The target was an AbiEi antitoxin C-terminal domain-containing protein from Nocardia, possibly a single domain of it.

Target sequence: MKPGLAQVRDKQFGVFTGWQVLCEYSRAEMREQIDRGVWVRVFRGVYREADSPPTARLRLEAARLFLGVPALVAAYGTAAQLHGFPVRADHVTHVLGAHPARYARLIVHADPIDARALETIQGAVVTGAARTAVDVARTASRAEGLAVIEAAMREGVSHTALVVEWDAQRGRRGRGQADELIDAARAGAVCNPADGSGRPRAACAGGAHRARRSSVSANGSR

The site comprised helical residues, including Trp19, Leu22, Arg27 and Arg64, the strand residues Arg41 and Tyr47, and loops around Arg44 and Gly68. The binder was a 117-residue nanobody, numbered here sequentially along its chain.

Starting design: EVQLVESGGGLVQPGGSLRLSCAASGGILRINPIGWFRQAPGKEREFVAAIFSRSGDTAYADSVKGRFTISADNSKNTAYLQMNSLKPEDTAVYYCAKLDLDDGDDWGQGTLVTVSS

Predicted starting complex, target first:
Amino acid sequence: MKPGLAQVRDKQFGVFTGWQVLCEYSRAEMREQIDRGVWVRVFRGVYREADSPPTARLRLEAARLFLGVPALVAAYGTAAQLHGFPVRADHVTHVLGAHPARYARLIVHADPIDARALETIQGAVVTGAARTAVDVARTASRAEGLAVIEAAMREGVSHTALVVEWDAQRGRRGRGQADELIDAARAGAVCNPADGSGRPRAACAGGAHRARRSSVSANGSR
Amino acid sequence: EVQLVESGGGLVQPGGSLRLSCAASGGILRINPIGWFRQAPGKEREFVAAIFSRSGDTAYADSVKGRFTISADNSKNTAYLQMNSLKPEDTAVYYCAKLDLDDGDDWGQGTLVTVSS
């Protein structure tokens, strides 16, 4: 890769556009790299090297370049990946925007958000941990939603913060599932006092009054 | 159909300045990157600069970086190339083009810039 494009790639988290290529490459050279599979398309006109894994951060920057905007807010599964929450690897990029749109491998959600509930991760604007956990809990499988709620709690998101966020999403699809998963994660936290919850281990592990009892819903989380 | 009309070319002394304009049809600056290219006699057409006005993203060829500035005015549907510290090697016909992110086509007619003492 020529040096100027390599600097652009590194600044843009592993992606570059066709017109950025044209600063140092001819159209024929660009087509050759794409045809040989050395460069692969992330979105129309946005490329990565085949050896660069399409991480959530890379895909978010590709979406920004594709949409031609100065900044994007990552949401749902993409936000969960940036938070380090355990979600299935998904090649669909999820962002917030003023108008809903659906592209191949990119969904723009017109969800409202309080700007005070945003976080910055790796230089990207992301829905906060509580919002992200509730968004995934509403829309993913029960197992994945529970895992994300539990991961958010391990990172310090309180039960109250989850309930406040759930309440703010009144009328949204999947809200009932999110309620159930928040309750299930609380029950698991009561049974696992490792993070200062104050619950006696004996009450959950079948101490003196019953030795072998364990809660499957606690999922063995510490 | 896209129409692009370049203007602002002329004769200038080395070290001088010129401002090129590219009038584009139908709101195209808001949707597509606009690029400037140049072709000197007997040479291949080469990239000069591009702008995507919605995002503010720009790119420059190394040979013009620091001397040329690309800008856009969406209210006038016009892209501009401010050329400062001009050198004889900047002498060429300058073209603007609509860039698809993958392709560039729909070229203007070109405007001649001559840098000569």

All structures and binding effects were computed, not measured.

At the start, the binder's Pro33, Ala50, Asp57, Ala59 and Leu99 lay against target Trp19, and its framework Phe47 against Leu22 and Cys23. In CDR2, Phe52 and Ser55 met the target's Gly68 loop, while Asp57 paired with Arg64. In CDR3, Asp100 and Asp102 formed salt bridges with target Arg44 and Arg41, respectively.

Introducing A59I and L101Q together sharply lowered predicted binding. Binder Ala59 had rested on target Trp19, and Leu101 on Arg44 and Gly45, but the candidate could not be placed reliably. Isoleucine may have crowded the tryptophan, or glutamine may have been too polar; the pairing left the cause open. Both were discarded.

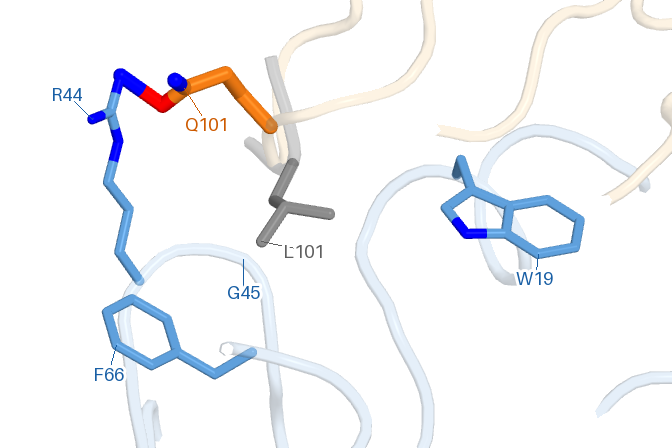
L101Q near target Trp19, Arg44, Gly45 and Phe66, with the old side chain in gray, the new one in orange and target residues in blue. Only one of the repeated predictions is pictured each time, with dashes for its possible hydrogen bonds; only those that persist from model to model count as bonds in the text.

The L99M variant was predicted to be about as able to bind as the starting design. In CDR3, leucine had touched target Trp19, and the longer, flexible methionine reached Leu22 as well. The extra hydrophobic contact brought no clear benefit, so leucine stayed.

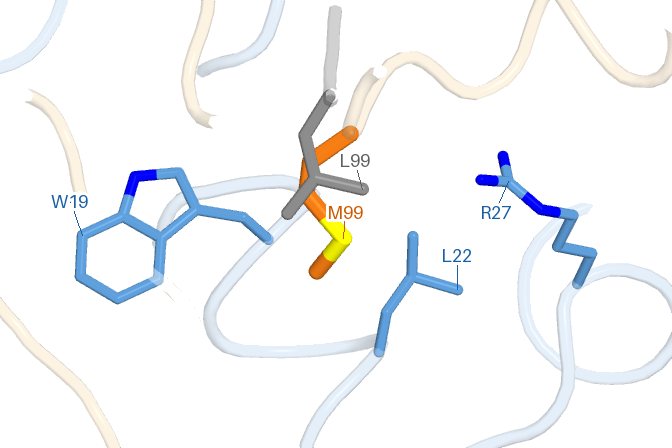
L99M beside target Trp19, Leu22 and Arg27.

Following D102E, the binder was expected to bind more tightly. Asp102 had paired with target Arg41 and hydrogen-bonded to Tyr47 and the Gly45 backbone, whereas glutamate, with the same charge and a longer reach, found no lasting partner. These contacts did not explain the gain. This candidate became the working design.

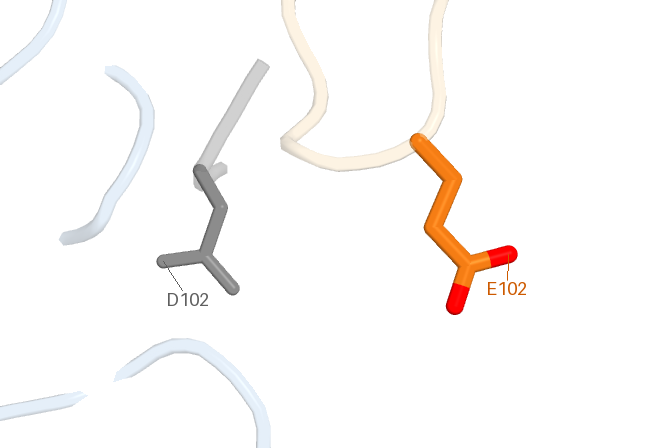
D102E with the old binder laid onto the new pose and no target residue close enough to draw.

With P33D and K98R, the modelled binder held the target far less firmly. Pro33 in CDR1 had sat against target Trp19, while Lys98 in CDR3 had made no consistent contact. No dependable pose emerged. A carboxylate pressed against an aromatic ring would be costly to strip of water, making P33D a plausible cause, though it was not tested alone. Neither mutation was kept.

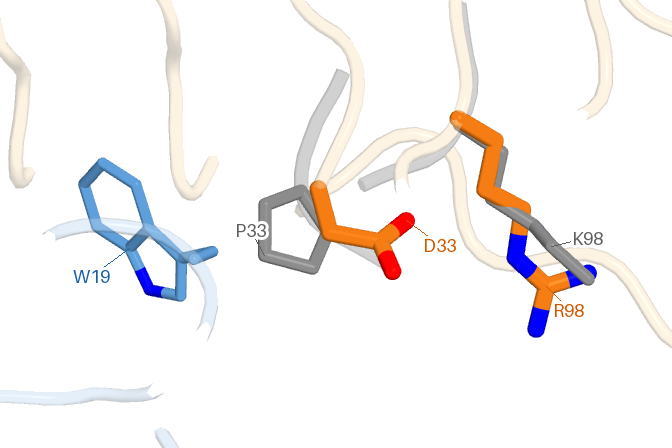
P33D and K98R with target Trp19, the variant laid onto the earlier design's pose.

The predicted affinity of the F52Q and S55T variant sank below that of the working design. Both CDR2 residues had leaned on target Gly68, with Ser55 also touching Val69, and the new binding arrangement was uncertain. Losing the flat phenyl ring or adding a branched side chain could each have spoiled the fit against this loop. The pair was dropped.

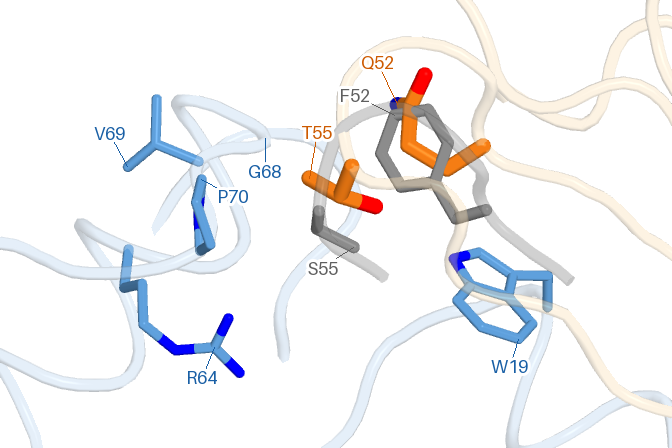
F52Q and S55T among target Trp19, Arg64, Gly68, Val69 and Pro70.

L99I with D105Q appeared detrimental to predicted binding. Isoleucine kept leucine's contact with target Trp19, and Gln105 grazed Arg27, where the CDR3 aspartate had had no regular partner. Elsewhere, binder Phe52 gained target Leu67 and Glu102 engaged Arg41 and Arg44, but binder Arg54 lost Gly68. Removing a negative charge near an arginine may have hurt, although the mixed changes gave no clear explanation. The working design stood.

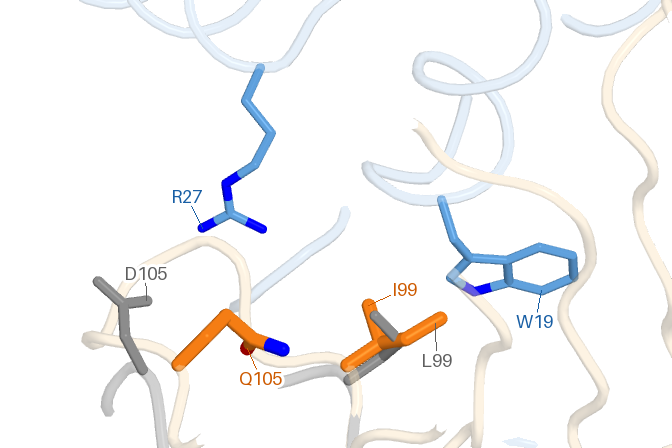
L99I and D105Q near target Trp19 and Arg27, with the old binder laid onto the new pose.

Introducing P33D with D57Q greatly reduced expected binding. Both original residues had touched target Trp19, and Asp57 had also formed the salt bridge to Arg64, which neutral glutamine cannot make. The model gave no trustworthy complex. Either the misplaced charge or the missing one could have been responsible, and both mutations were set aside.

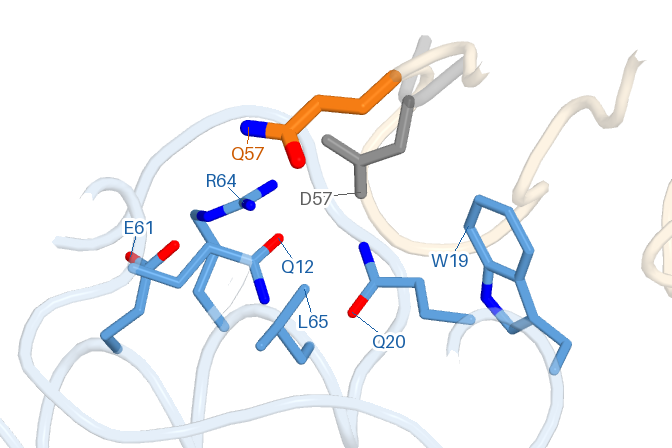
D57Q near target Trp19, Gln20, Arg64 and Leu65, with the variant laid onto the earlier design's pose.

The D57E variant was computed to be much less able to bind. Aspartate had fitted against target Trp19 while pairing with Arg64; with glutamate, the binder's position became uncertain. Since the charge was unchanged, the extra methylene was the likely problem, suggesting that this salt bridge depended on precise geometry. Asp57 was retained.

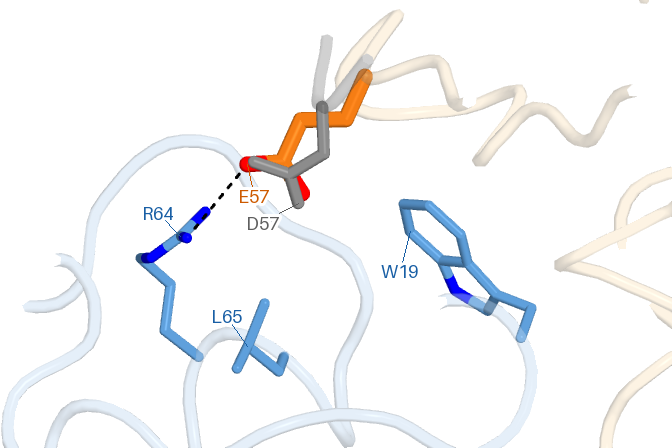
D57E beside target Trp19, Arg64 and Leu65.

Following R54T, the binder was predicted to bind far less tightly. Arg54 in CDR2 had hydrogen-bonded to the backbone of target Leu67 and lain against Gly68. The threonine candidate had no well-defined pose, perhaps because the short side chain could not replace that support in this design. It was not taken forward.

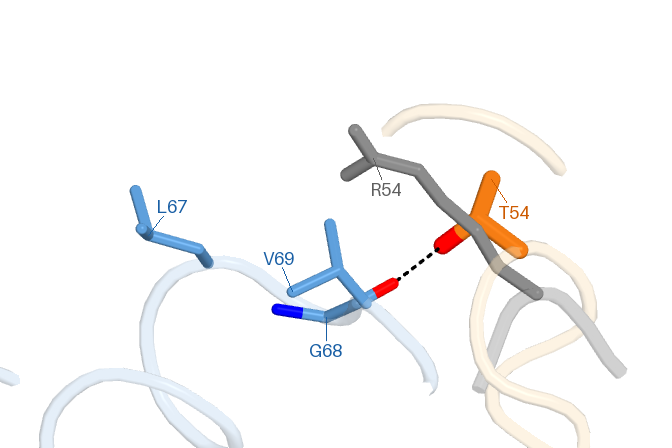
R54T beside target Leu67, Gly68 and Val69.

With L101A, the modelled binder held the target about as firmly as before. In the working design, Leu101 rested on target Met30. Alanine instead touched Gly18, and its backbone hydrogen-bonded to Arg27. The new contacts may have offset the lost hydrophobic bulk, but with no clear gain, leucine remained.

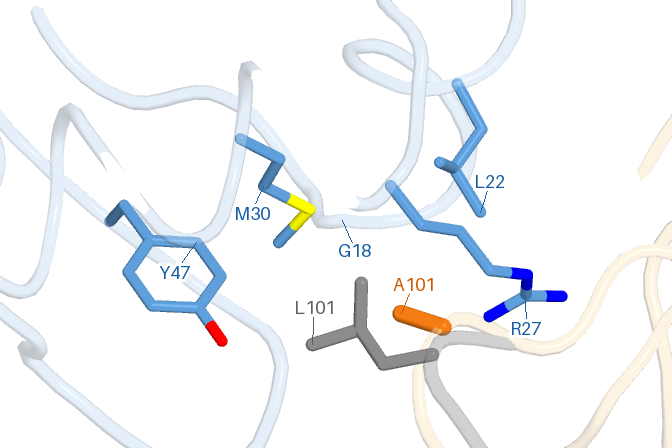
L101A among target Gly18, Leu22, Arg27, Met30 and Tyr47.

The predicted affinity of the R54T and L101F variant rose above that of the working design. Where Leu101 had met only target Met30, phenylalanine spread across Gly18, Trp19, Leu22, Arg27, Met30 and Gly45. Thr54 hydrogen-bonded to the Gly68 backbone, replacing the arginine's bond to Leu67. Binder Phe37 also gained target Leu22, and Glu102 paired with Arg41. Because R54T alone had fared badly in the same background, the likely driver was the aromatic ring filling a largely hydrophobic patch, though L101F was never tested by itself. Both mutations entered the working design.

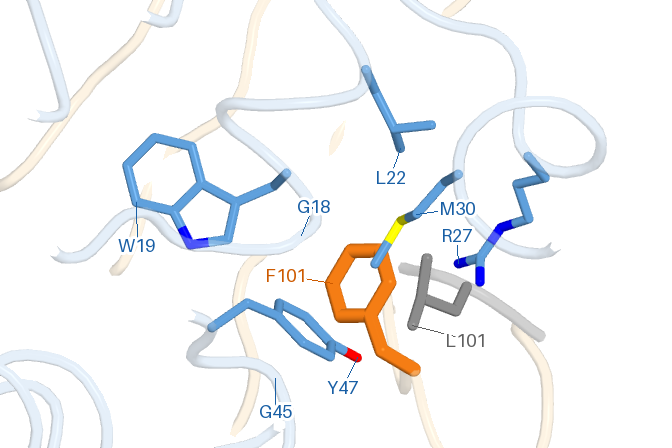
L101F among target Gly18, Trp19, Leu22, Arg27, Met30, Gly45 and Tyr47.

D57E in this new background appeared strongly detrimental to predicted binding. Aspartate had still touched target Trp19 and paired with Arg64, and lengthening it again left no credible pose. The broader CDR3 contact apparently could not compensate, so aspartate stayed.

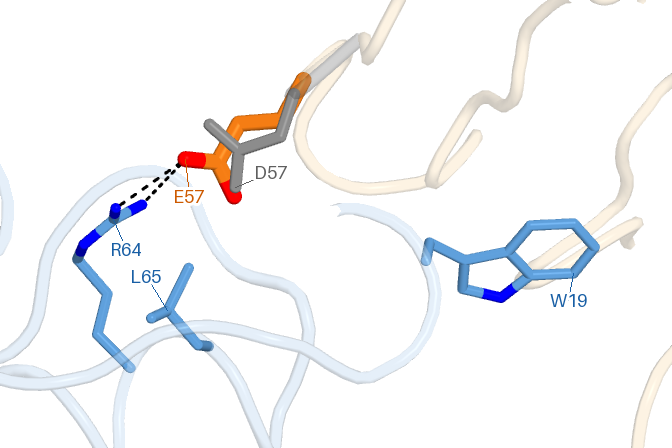
D57E near target Trp19, Arg64 and Leu65.

Introducing L99M into the same working design steeply lowered computed binding. Leucine had only brushed target Trp19 and Arg27. Methionine pressed more fully on both, while neighbouring binder Phe101 lost its contact with Arg27. The two side chains may have competed for space, though this one lost contact hardly accounted for so large a drop. The candidate was rejected.

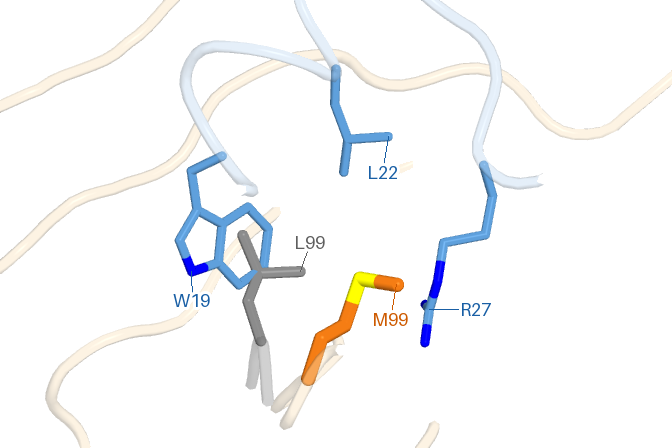
L99M near target Trp19, Leu22 and Arg27.

The S53G variant was predicted to be better able to bind. Ser53 in CDR2 had had no stable partner, and glycine only skimmed target Gly68, so the main changes lay elsewhere. Binder Phe52 moved from Gly68 to Thr17, Ser55 lost its packing and backbone hydrogen bond with Gly68, and framework Phe37 and Phe47 both gained Trp19. Glycine's backbone freedom may have let the loop resettle, bringing more aromatic surface onto the tryptophan. S53G joined the working design.

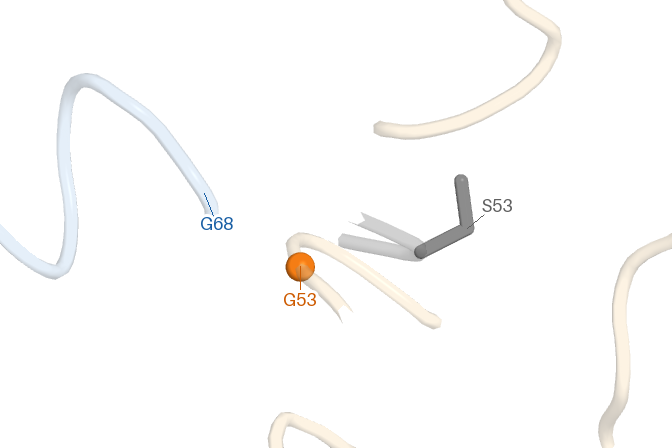
S53G beside target Gly68, with the old binder laid onto the new pose.

Following D57E in the Gly53 background, the binder was expected to bind much less tightly. Glutamate lost the salt bridge to target Arg64 and found no steady replacement. Binder Phe47 came off Trp19 and Cys23, and Phe52 left Thr17, while Phe52 and Ala59 settled on Cys23. This rearrangement suggested that the short aspartate helped hold the wider interface in register. It was kept.

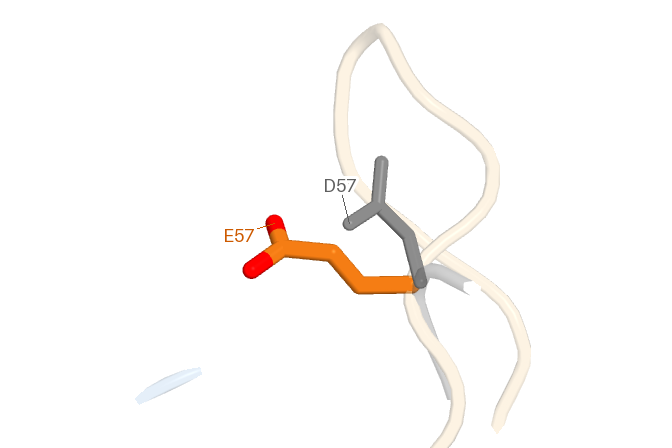
D57E with the old binder laid onto the new pose and no target residue near enough to show.

With L99M added to the Gly53 design, the modelled binder held the target more firmly. Leucine had contacted target Trp19 and Arg27, whereas methionine touched only Trp19, so the contacts offered no obvious reason for the gain. The same mutation had been strongly unfavorable with Ser53, suggesting that the shifted pose changed how methionine fitted. It was carried into the working design.

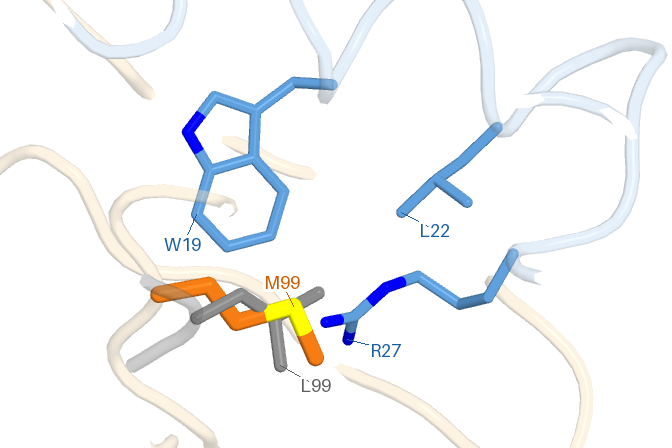
L99M with target Trp19, Leu22 and Arg27.

That candidate was the best overall, carrying S53G, R54T, L99M, L101F and D102E. Its predicted binding was far better than the starting design's, and its interface was modelled with confidence.

Final design: EVQLVESGGGLVQPGGSLRLSCAASGGILRINPIGWFRQAPGKEREFVAAIFGTSGDTAYADSVKGRFTISADNSKNTAYLQMNSLKPEDTAVYYCAKMDFEDGDDWGQGTLVTVSS

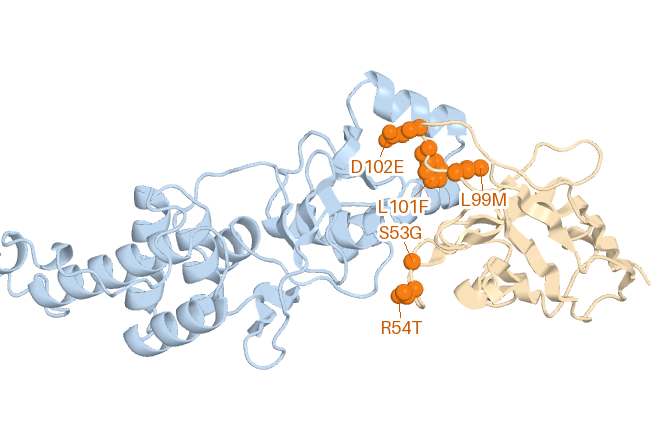
The whole final complex, with the target in pale blue, the binder in pale orange and side chains that differ from the start as orange spheres.

The predictions favored a binder that surrounded target Trp19 with nonpolar side chains: Pro33, Phe37, Phe47, Ala50, Phe52, Met99 and Phe101. A large aromatic residue suited position 101, where it also covered target Gly18, Leu22 and Met30. Around this core, they favored acidic partners for the target's arginines, with Asp57 facing Arg64, Glu102 facing Arg41 and Asp105 facing Arg27. Position 57 was the most clearly constrained, since even glutamate was poorly tolerated in every background tried.

Beside the target's Gly68 loop, glycine was preferred at binder position 53. Thr54 was favorable only in company with Phe101, and Met99 only once Gly53 was present, so neither should be assumed to transfer alone. The predictions argued against lengthening Asp57 and, less conclusively because the mutations came in pairs, against a charge at 33, glutamine at 52, 57, 101 or 105, and extra bulk at 59.